# Designing a nanobody against a DRTGG domain-containing protein

The target is a DRTGG domain-containing protein from a Spirochaetales bacterium.

Target sequence: MGVKITLQKVLETLEAESLIPDAPLERTLEYACASDLMSDVLTFSRPKSILLTGLVTPQTVRTAEVADLLAVCFVFGKEPTGETIRLAKETGIPLFRTPYSLFTASGMLYALGITSCRDSK

Starting nanobody, numbered sequentially along the chain: QVQLQESGGGLVQAGGSLRLSCAASGNISSYSFMGWYRQAPGKEREFVAGINSDGYTRYADSVKGRFTISRDNAKNTVYLQMNSLKPEDTAVYYCAVALIDRRTGELEDPYWGQGTQVTVSS

Predicted complex (target, then binder):
């Protein structure tokens, strides 16, 4: 059973910047998925989870919409394109970015008690 | 271009079953992802169930164990079998499909159906 953590706590932990105005910091989450392959996100992510990814294209926002993700956090301090931000505002998908690598960010959330996405087993 | 039409909705008593169908008017044999979503009045649309081209399925926790998604590529149709229905399942149900371009890995904009009403009375 995973621990429910607020988006605010996630941002603080990851030293993350919010990329859209009025991010819903009070929403909670239990699950995270870390991947750059959007087909795996569609298959293995849990609804209302956070995605950690280095893929900053609009495709990531479309994936989050279809997978019903709570939020997306870009790793390595990557800056998404203006089109990615525009689409996130249109679809209501909160976007963040963290200076940490995918591995480090994943470990930080794991240490908070956040549960990983579904394994293939 | 794909057009989707949902059917099979209706009024049913709590504890009952319905089977929703989503028929496509285009070529859907290679869609990477197909899913069902629902929206109750005054609420945001939420994910219900999804199936990818390899047959892997996803379910919202609220429907897991009660609903089953399947697809029949020969009929260009996606199904949602809904058992043990509860009043909380009352919503307009939508299907959606998406392609992933195999060369680029990019997800194309999804296609959405018009929706079918499901009403579960106590």
């Amino acid at each position: 059973m995973g621990v429910k953590i607020t988006l605010q706590k996630v941002l603080e932990t990851l030293e993350a910047e919010s990329l859209i105005p009025d991010a819903p910091l009070e929403r909670t989450l239990e699950y995270a998925c870390a991947s750059d392959l959007m087909s795996d996100v569609l298959t293995f992510s849990r609804p209302k989870s956070i995605l950690l990814t280095g893929l900053v294209t609009p495709q990531t926002v479309r994936t989050a919409e279809v997978a019903d993700l709570l939020a997306v956090c870009f790793v390595f301090g990557k800056e998404p394109t203006g089109e990615t931000i525009r689409l996130a505002k249109e679809t209501g998908i909160p976007l963040f970015r963290t200076p940490y690598s995918l591995f480090t960010a994943s470990g930080m959330l794991y240490a908070l008690g956040i549960t990983s996405c579904r394994d293939s087993k | 271009q794909v057009q989707l039409q949902e059917s099979g909705g209706g009024l049913v008593q709590a504890g009952g079953s319905l089977r929703l169908s989503c028929a496509a008017s285009g070529n859907i044999s290679s869609y990477s992802f197909m899913g069902w979503y629902r929206q109750a009045p005054g609420k945001e649309r939420e994910f219900v169930a999804g199936i990818n081209s390899d047959g892997y399925t996803r379910y919202a926790d609220s429907v897991k164990g009660r609903f089953t998604i399947s697809r029949d590529n020969a009929k260009n149709t996606v199904y949602l079998q809904m058992n043990s229905l509860k009043p909380e399942d009352t919503a307009v149900y939508y299907c959606a499909v998406a392609l992933i371009d195999r060369r680029t890995g990019e997800l194309e904009d999804p296609y959405w159906g018009q929706g079918t009403q499901v009403t579960v009375s106590s």

All structures and binding effects described here are computed predictions, not experimental findings.

## Trial 1: F33M

The binder's Phe33, in CDR1, rests against the target's Leu42 and Val66. Does F33M sacrifice predicted binding strength?

Yes, strength is sacrificed, and the parent, the best design so far, stays. The variant has no dependable modelled placement. Methionine is hydrophobic too, but its flexible chain probably covers this patch less well than a broad, rigid ring.

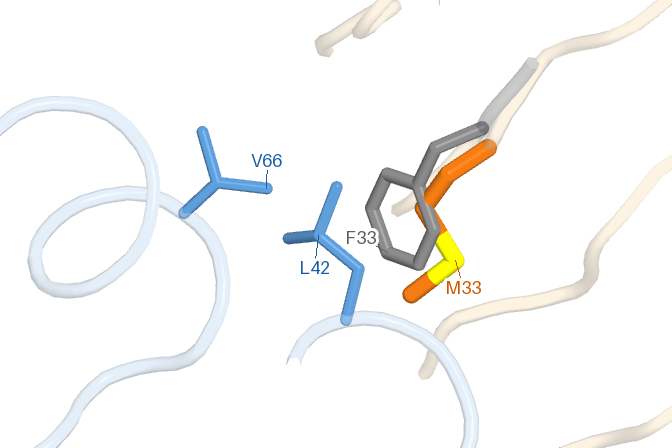
F33M beside the target's Leu42 and Val66, with the old side chain gray, the new one orange and target residues blue. These views use one predicted model apiece and draw its polar contacts as dashes; a bond that most other predictions lack is treated as absent in the text.

## Trial 2: D109Y

Asp109, in the binder's CDR3, forms a salt bridge with the target's Arg62. Does D109Y reduce the modelled hold on the target?

Yes, the hold is greatly reduced, and Asp109 stays. How the variant would sit is uncertain. Tyrosine removes the negative charge and adds bulk, and either change could be responsible.

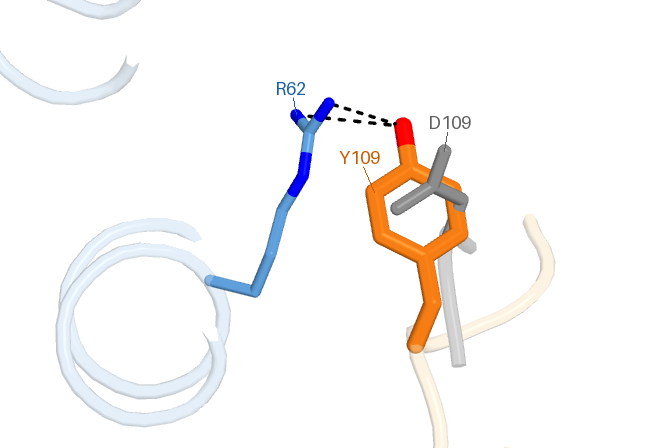
D109Y with the target's Arg62.

## Trial 3: L107V

The binder's Leu107, in CDR3, lies against the target's Gln59 and Thr63. Does L107V weaken the predicted interaction?

No, the interaction tightens greatly, and this variant becomes the parent. Val107 nestles against the target's Met38, Ser39 and Leu42, while its backbone hydrogen-bonds to Gln59. The binder's Gly105 also gains a backbone-to-backbone hydrogen bond with Ser39. The shorter side chain probably lets the loop settle closer, bringing its main chain within bonding reach.

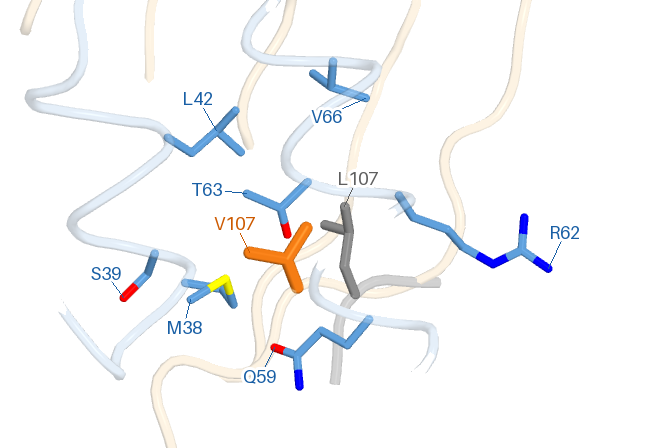
L107V among the target's Met38, Ser39, Leu42, Gln59 and Thr63.

## Trial 4: F33Q

The parent's Phe33 still covers the target's Leu42 and Val66. Briefly, what is F33Q expected to do to binding?

It impairs it severely, so the parent stays. Gln33 only grazes Leu42, and the binder's Arg58 loses a hydrogen bond to the target's Ser45. A polar amide seems a poor partner for these aliphatic side chains.

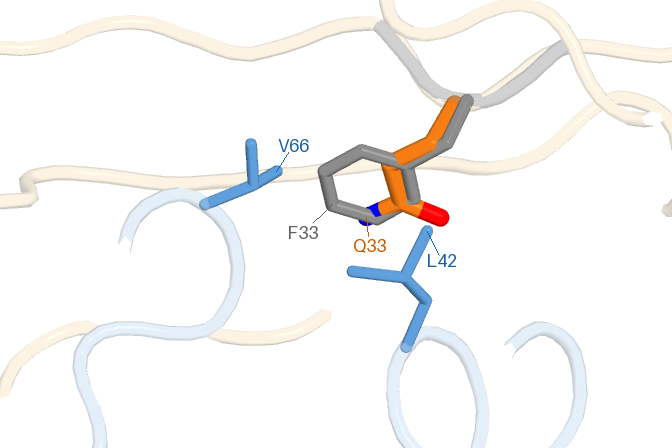
F33Q with the target's Leu42 and Val66.

## Trial 5: E106K

Glu106, in the binder's CDR3, leans on the target's Gln59. If the E106K variant were built, would it be expected to outbind the parent?

Probably not; they would be about even, and Glu106 is kept. Lys106 leans on Gln59 as well. Both side chains have a hydrocarbon stem and Gln59 is neutral, which may explain why reversing the charge matters so little.

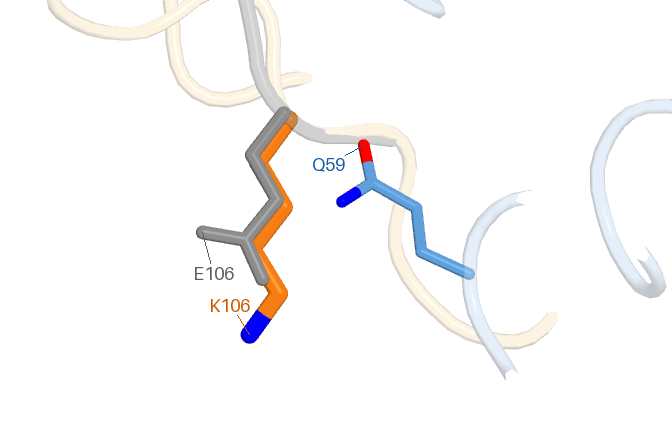
E106K with the target's Gln59.

## Trial 6: T104W

The binder's Thr104, in CDR3, just brushes the target's Leu37. Does T104W cost any predicted binding strength?

Yes, it does, and Thr104 stays. Despite its large ring system, Trp104 also only brushes Leu37. The added surface finds no new partner, but the contacts do not explain the decline.

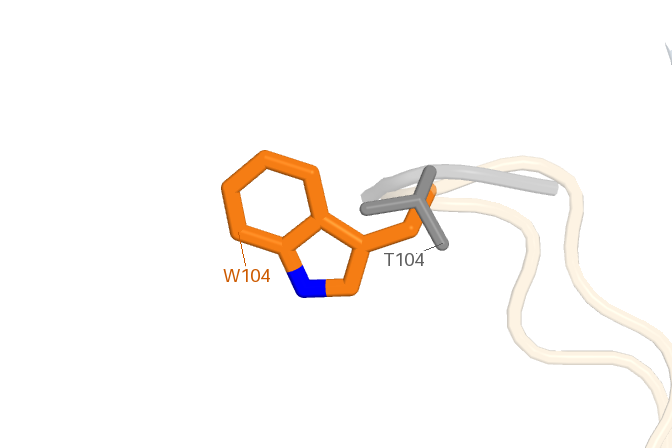
T104W, with no target residue close enough to be drawn.

## Trial 7: V107W

The parent's Val107 touches the target's Met38, Ser39 and Leu42, and its backbone bonds to Gln59. Does V107W loosen the modelled grip on the target?

Yes, the grip becomes far looser, and the replacement is dropped. No reliable bound arrangement emerges. If even leucine is too long for this spot, tryptophan is likely to force the loop away.

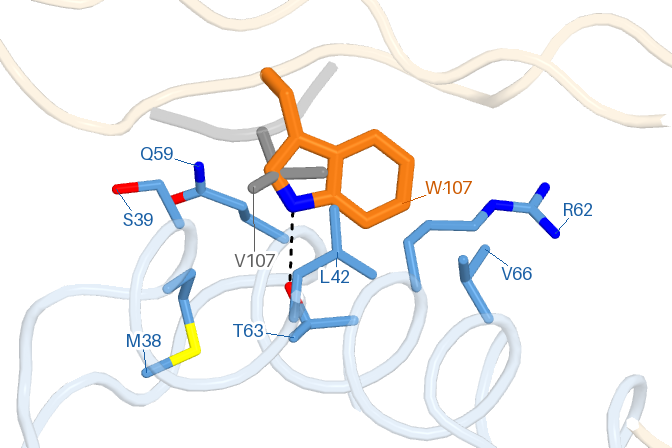
V107W among the target's Met38, Ser39, Leu42 and Gln59.

## Trial 8: V107Y

The binder's Val107 sits against the same target patch of Met38, Ser39 and Leu42, with its backbone bonded to Gln59. Does V107Y weaken the computed interaction?

Yes, it weakens it sharply, and valine stays. The variant's position on the target is unresolved. Tyrosine offers a hydroxyl for hydrogen bonding, but its ring probably needs more room than the site has.

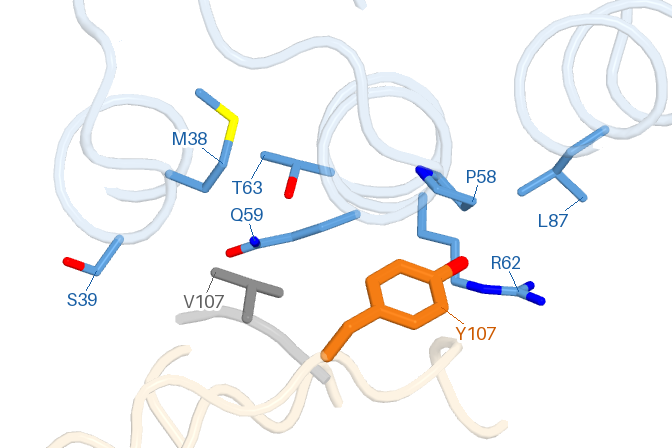
V107Y laid onto the parent's pose, near the target's Met38, Ser39, Pro58, Gln59 and Leu87.

## Trial 9: V107H

Histidine has a smaller, more polar ring, and the binder's Val107 contacts both the target's nonpolar Met38 and Leu42 and its polar Ser39 and Gln59. In short, how does V107H affect predicted binding?

It impairs it badly, leaving the parent unchanged. Again the complex cannot be modelled with confidence. Even this ring appears too large, and its polarity may add to the mismatch.

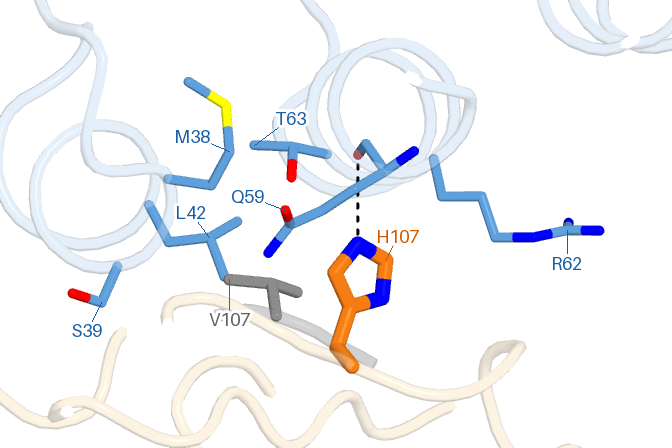
V107H among the target's Met38, Ser39, Leu42 and Gln59.

## Trial 10: T104V

The binder's Thr104 has only glancing contact with the target's Leu37, and T104V exchanges its hydroxyl for a methyl group. Would this variant be predicted to beat the parent at binding?

No, it would fall short, so threonine remains. Val104 makes the same glancing contact, which leaves the result unexplained. Since both tryptophan and valine fare worse, this largely exposed position may prefer a polar group.

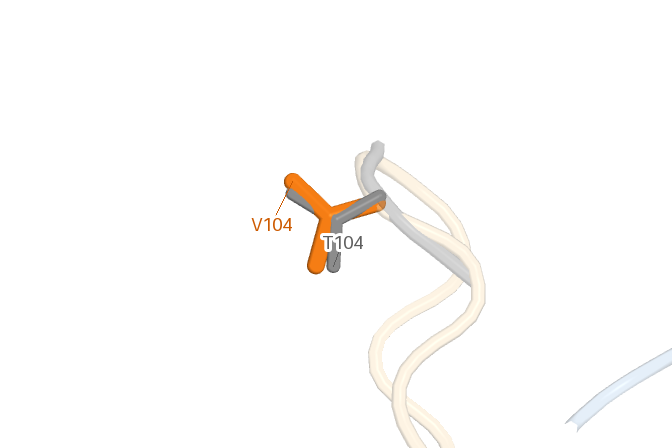
T104V, with no target residue near enough to show.

## Trial 11: R58L

Arg58, in the binder's CDR2, hydrogen-bonds to the target's backbone at Leu42, Ser45 and Ala67. It also bonds to the Ser45 side chain and rests on Ala67. Does R58L give up predicted binding strength?

Yes, a great deal, and Arg58 is retained. Leu58 merely skims the target's Ser45, Arg46, Pro47 and Arg118. Arginine's long reach and hydrogen-bond donors suit backbone carbonyls, and leucine has neither, which likely accounts for the loss.

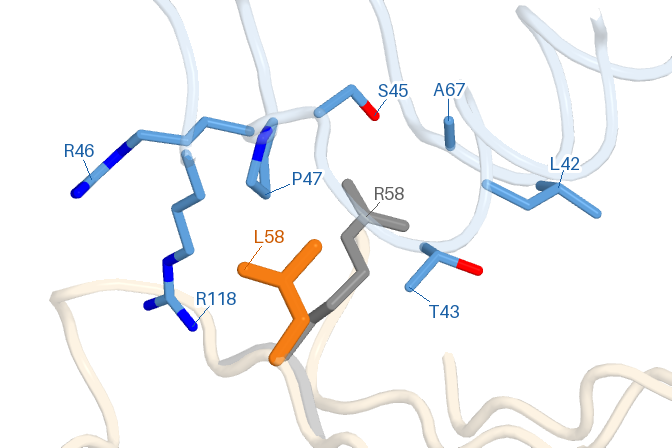
R58L among the target's Leu42, Ser45, Arg46, Pro47, Ala67 and Arg118.

## Trial 12: V107K

The binder's Val107 is short and branched, lying against the target's Met38, Ser39 and Leu42 with a backbone bond to Gln59. Does V107K reduce how well the binder is predicted to hold on?

Yes, the hold is much reduced, and the parent stands. The variant has no trustworthy placement. Lysine is flexible but long, and it would bring a positive charge near the target's Arg62. Every larger residue tried here trails valine, suggesting that space is the main constraint.

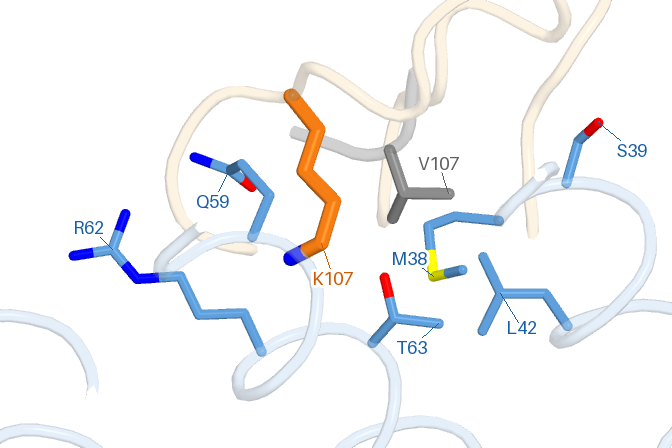
V107K among the target's Met38, Ser39, Leu42, Gln59 and Arg62.

## Trial 13: P110T

Pro110, in the binder's CDR3, sits against the target's Arg62 and Val66. Does P110T weaken the modelled interaction?

No, the interaction tightens, and this variant becomes the parent. Thr110 keeps the same neighbors, but contacts shift elsewhere. The binder's Glu44 gains a salt bridge with the target's Lys48, while the binder's Ile100 and Trp112 now meet Ser39 and Val66, respectively. In exchange, the binder's Arg58 loses its packing against Ala67, Val107 against Leu42, and Asp109 against Arg62. Removing proline's backbone constraint may let the nanobody seat itself better, though no single contact clearly explains the gain.

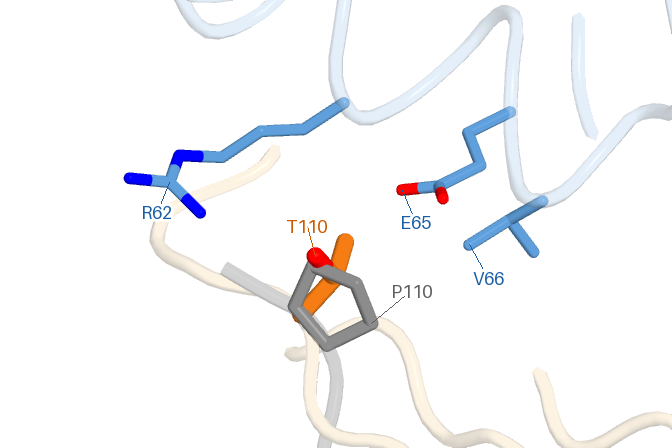
P110T with the target's Arg62, Glu65 and Val66.

## Trial 14: R58Y

In the new parent, Arg58 lies along the target's Thr43 and hydrogen-bonds to the backbone of Ser45. Briefly, what does R58Y do to predicted binding?

It impairs it greatly, and arginine stays. Tyr58 still touches Thr43, but bonds to the backbone of Leu42 instead, and the binder's Thr57 loses its backbone hydrogen bond to the target's Arg118. A rigid ring with a hydroxyl apparently cannot replace arginine's flexible, charged arm any more than leucine can.

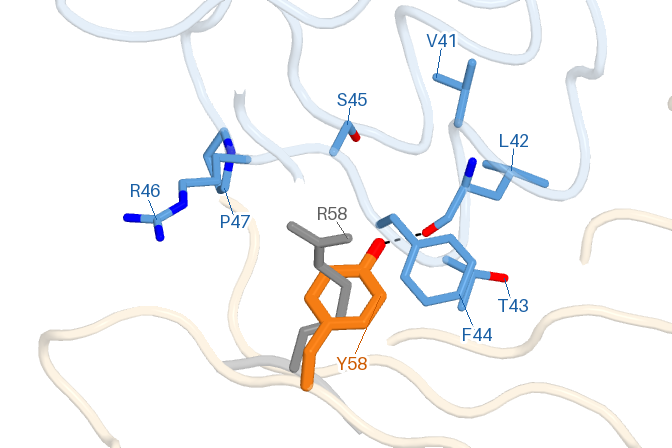
R58Y among the target's Leu42, Thr43, Phe44 and Ser45.

## Trial 15: F33N

The binder's Phe33 remains against the target's Leu42 and Val66. Assuming the F33N variant were built, would it be expected to bind better than the parent?

Probably not; it would fall far short, and Phe33 is kept. Its bound position is uncertain. Asparagine is short and polar, and both amides cost more against their parents than methionine does, which points to a need for hydrophobic cover.

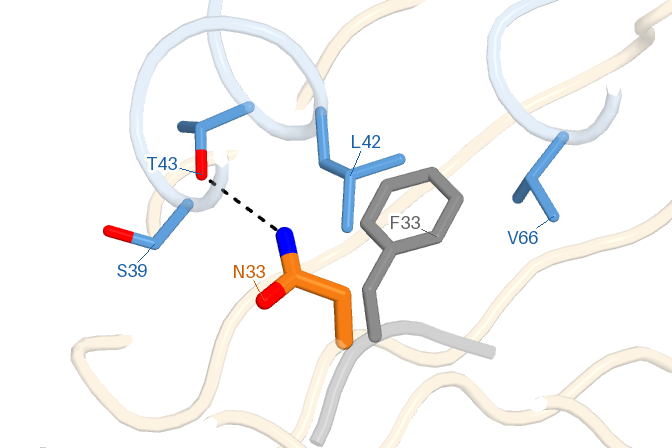
F33N near the target's Ser39, Leu42, Thr43 and Val66.

## What this target wants from a binder

The best design overall carries L107V/P110T. It is predicted to bind far better than the starting nanobody, with a confidently modelled interface.

Final sequence: QVQLQESGGGLVQAGGSLRLSCAASGNISSYSFMGWYRQAPGKEREFVAGINSDGYTRYADSVKGRFTISRDNAKNTVYLQMNSLKPEDTAVYYCAVALIDRRTGEVEDTYWGQGTQVTVSS

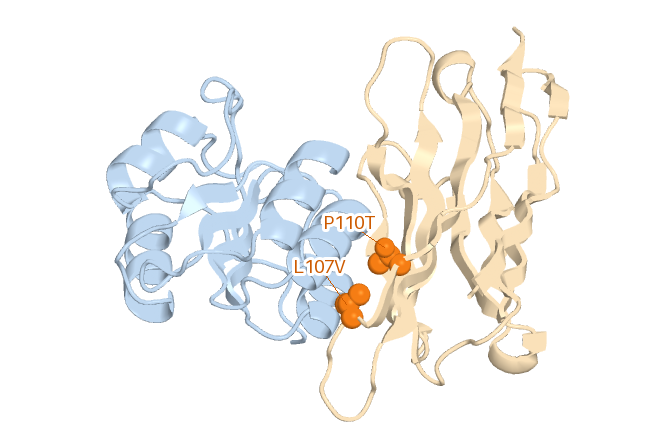
The final complex, with the target pale blue, the binder pale orange and the side chains that differ from the start as orange spheres.

The predictions favor a broad hydrophobic ring at binder position 33, over the target's Leu42 and Val66, and arginine at 58, reaching the target's backbone at Ser45. In CDR3, they favor a small, branched, nonpolar residue at 107, beside the target's Met38, with the loop's backbone bonding to Ser39 and Gln59. Threonine is preferred to proline at 110, while 106 accepts either charge.

Other modelled contacts go untested. The binder's Tyr37 and Trp112 meet the target's Val66, Phe47 meets Pro47 and Asp68, and Tyr56 meets Thr43, Phe44 and Arg118. The binder's Glu44 pairs with the target's Arg27 and Lys48, and its Arg45 with Glu65.

The predictions argue against rings or long side chains at binder position 107, methionine and especially amides at 33, leucine or tyrosine at 58, and tryptophan or valine at 104. Tyrosine at 109 is also disfavored in the starting design, although the Asp109 salt bridge is absent from the final model.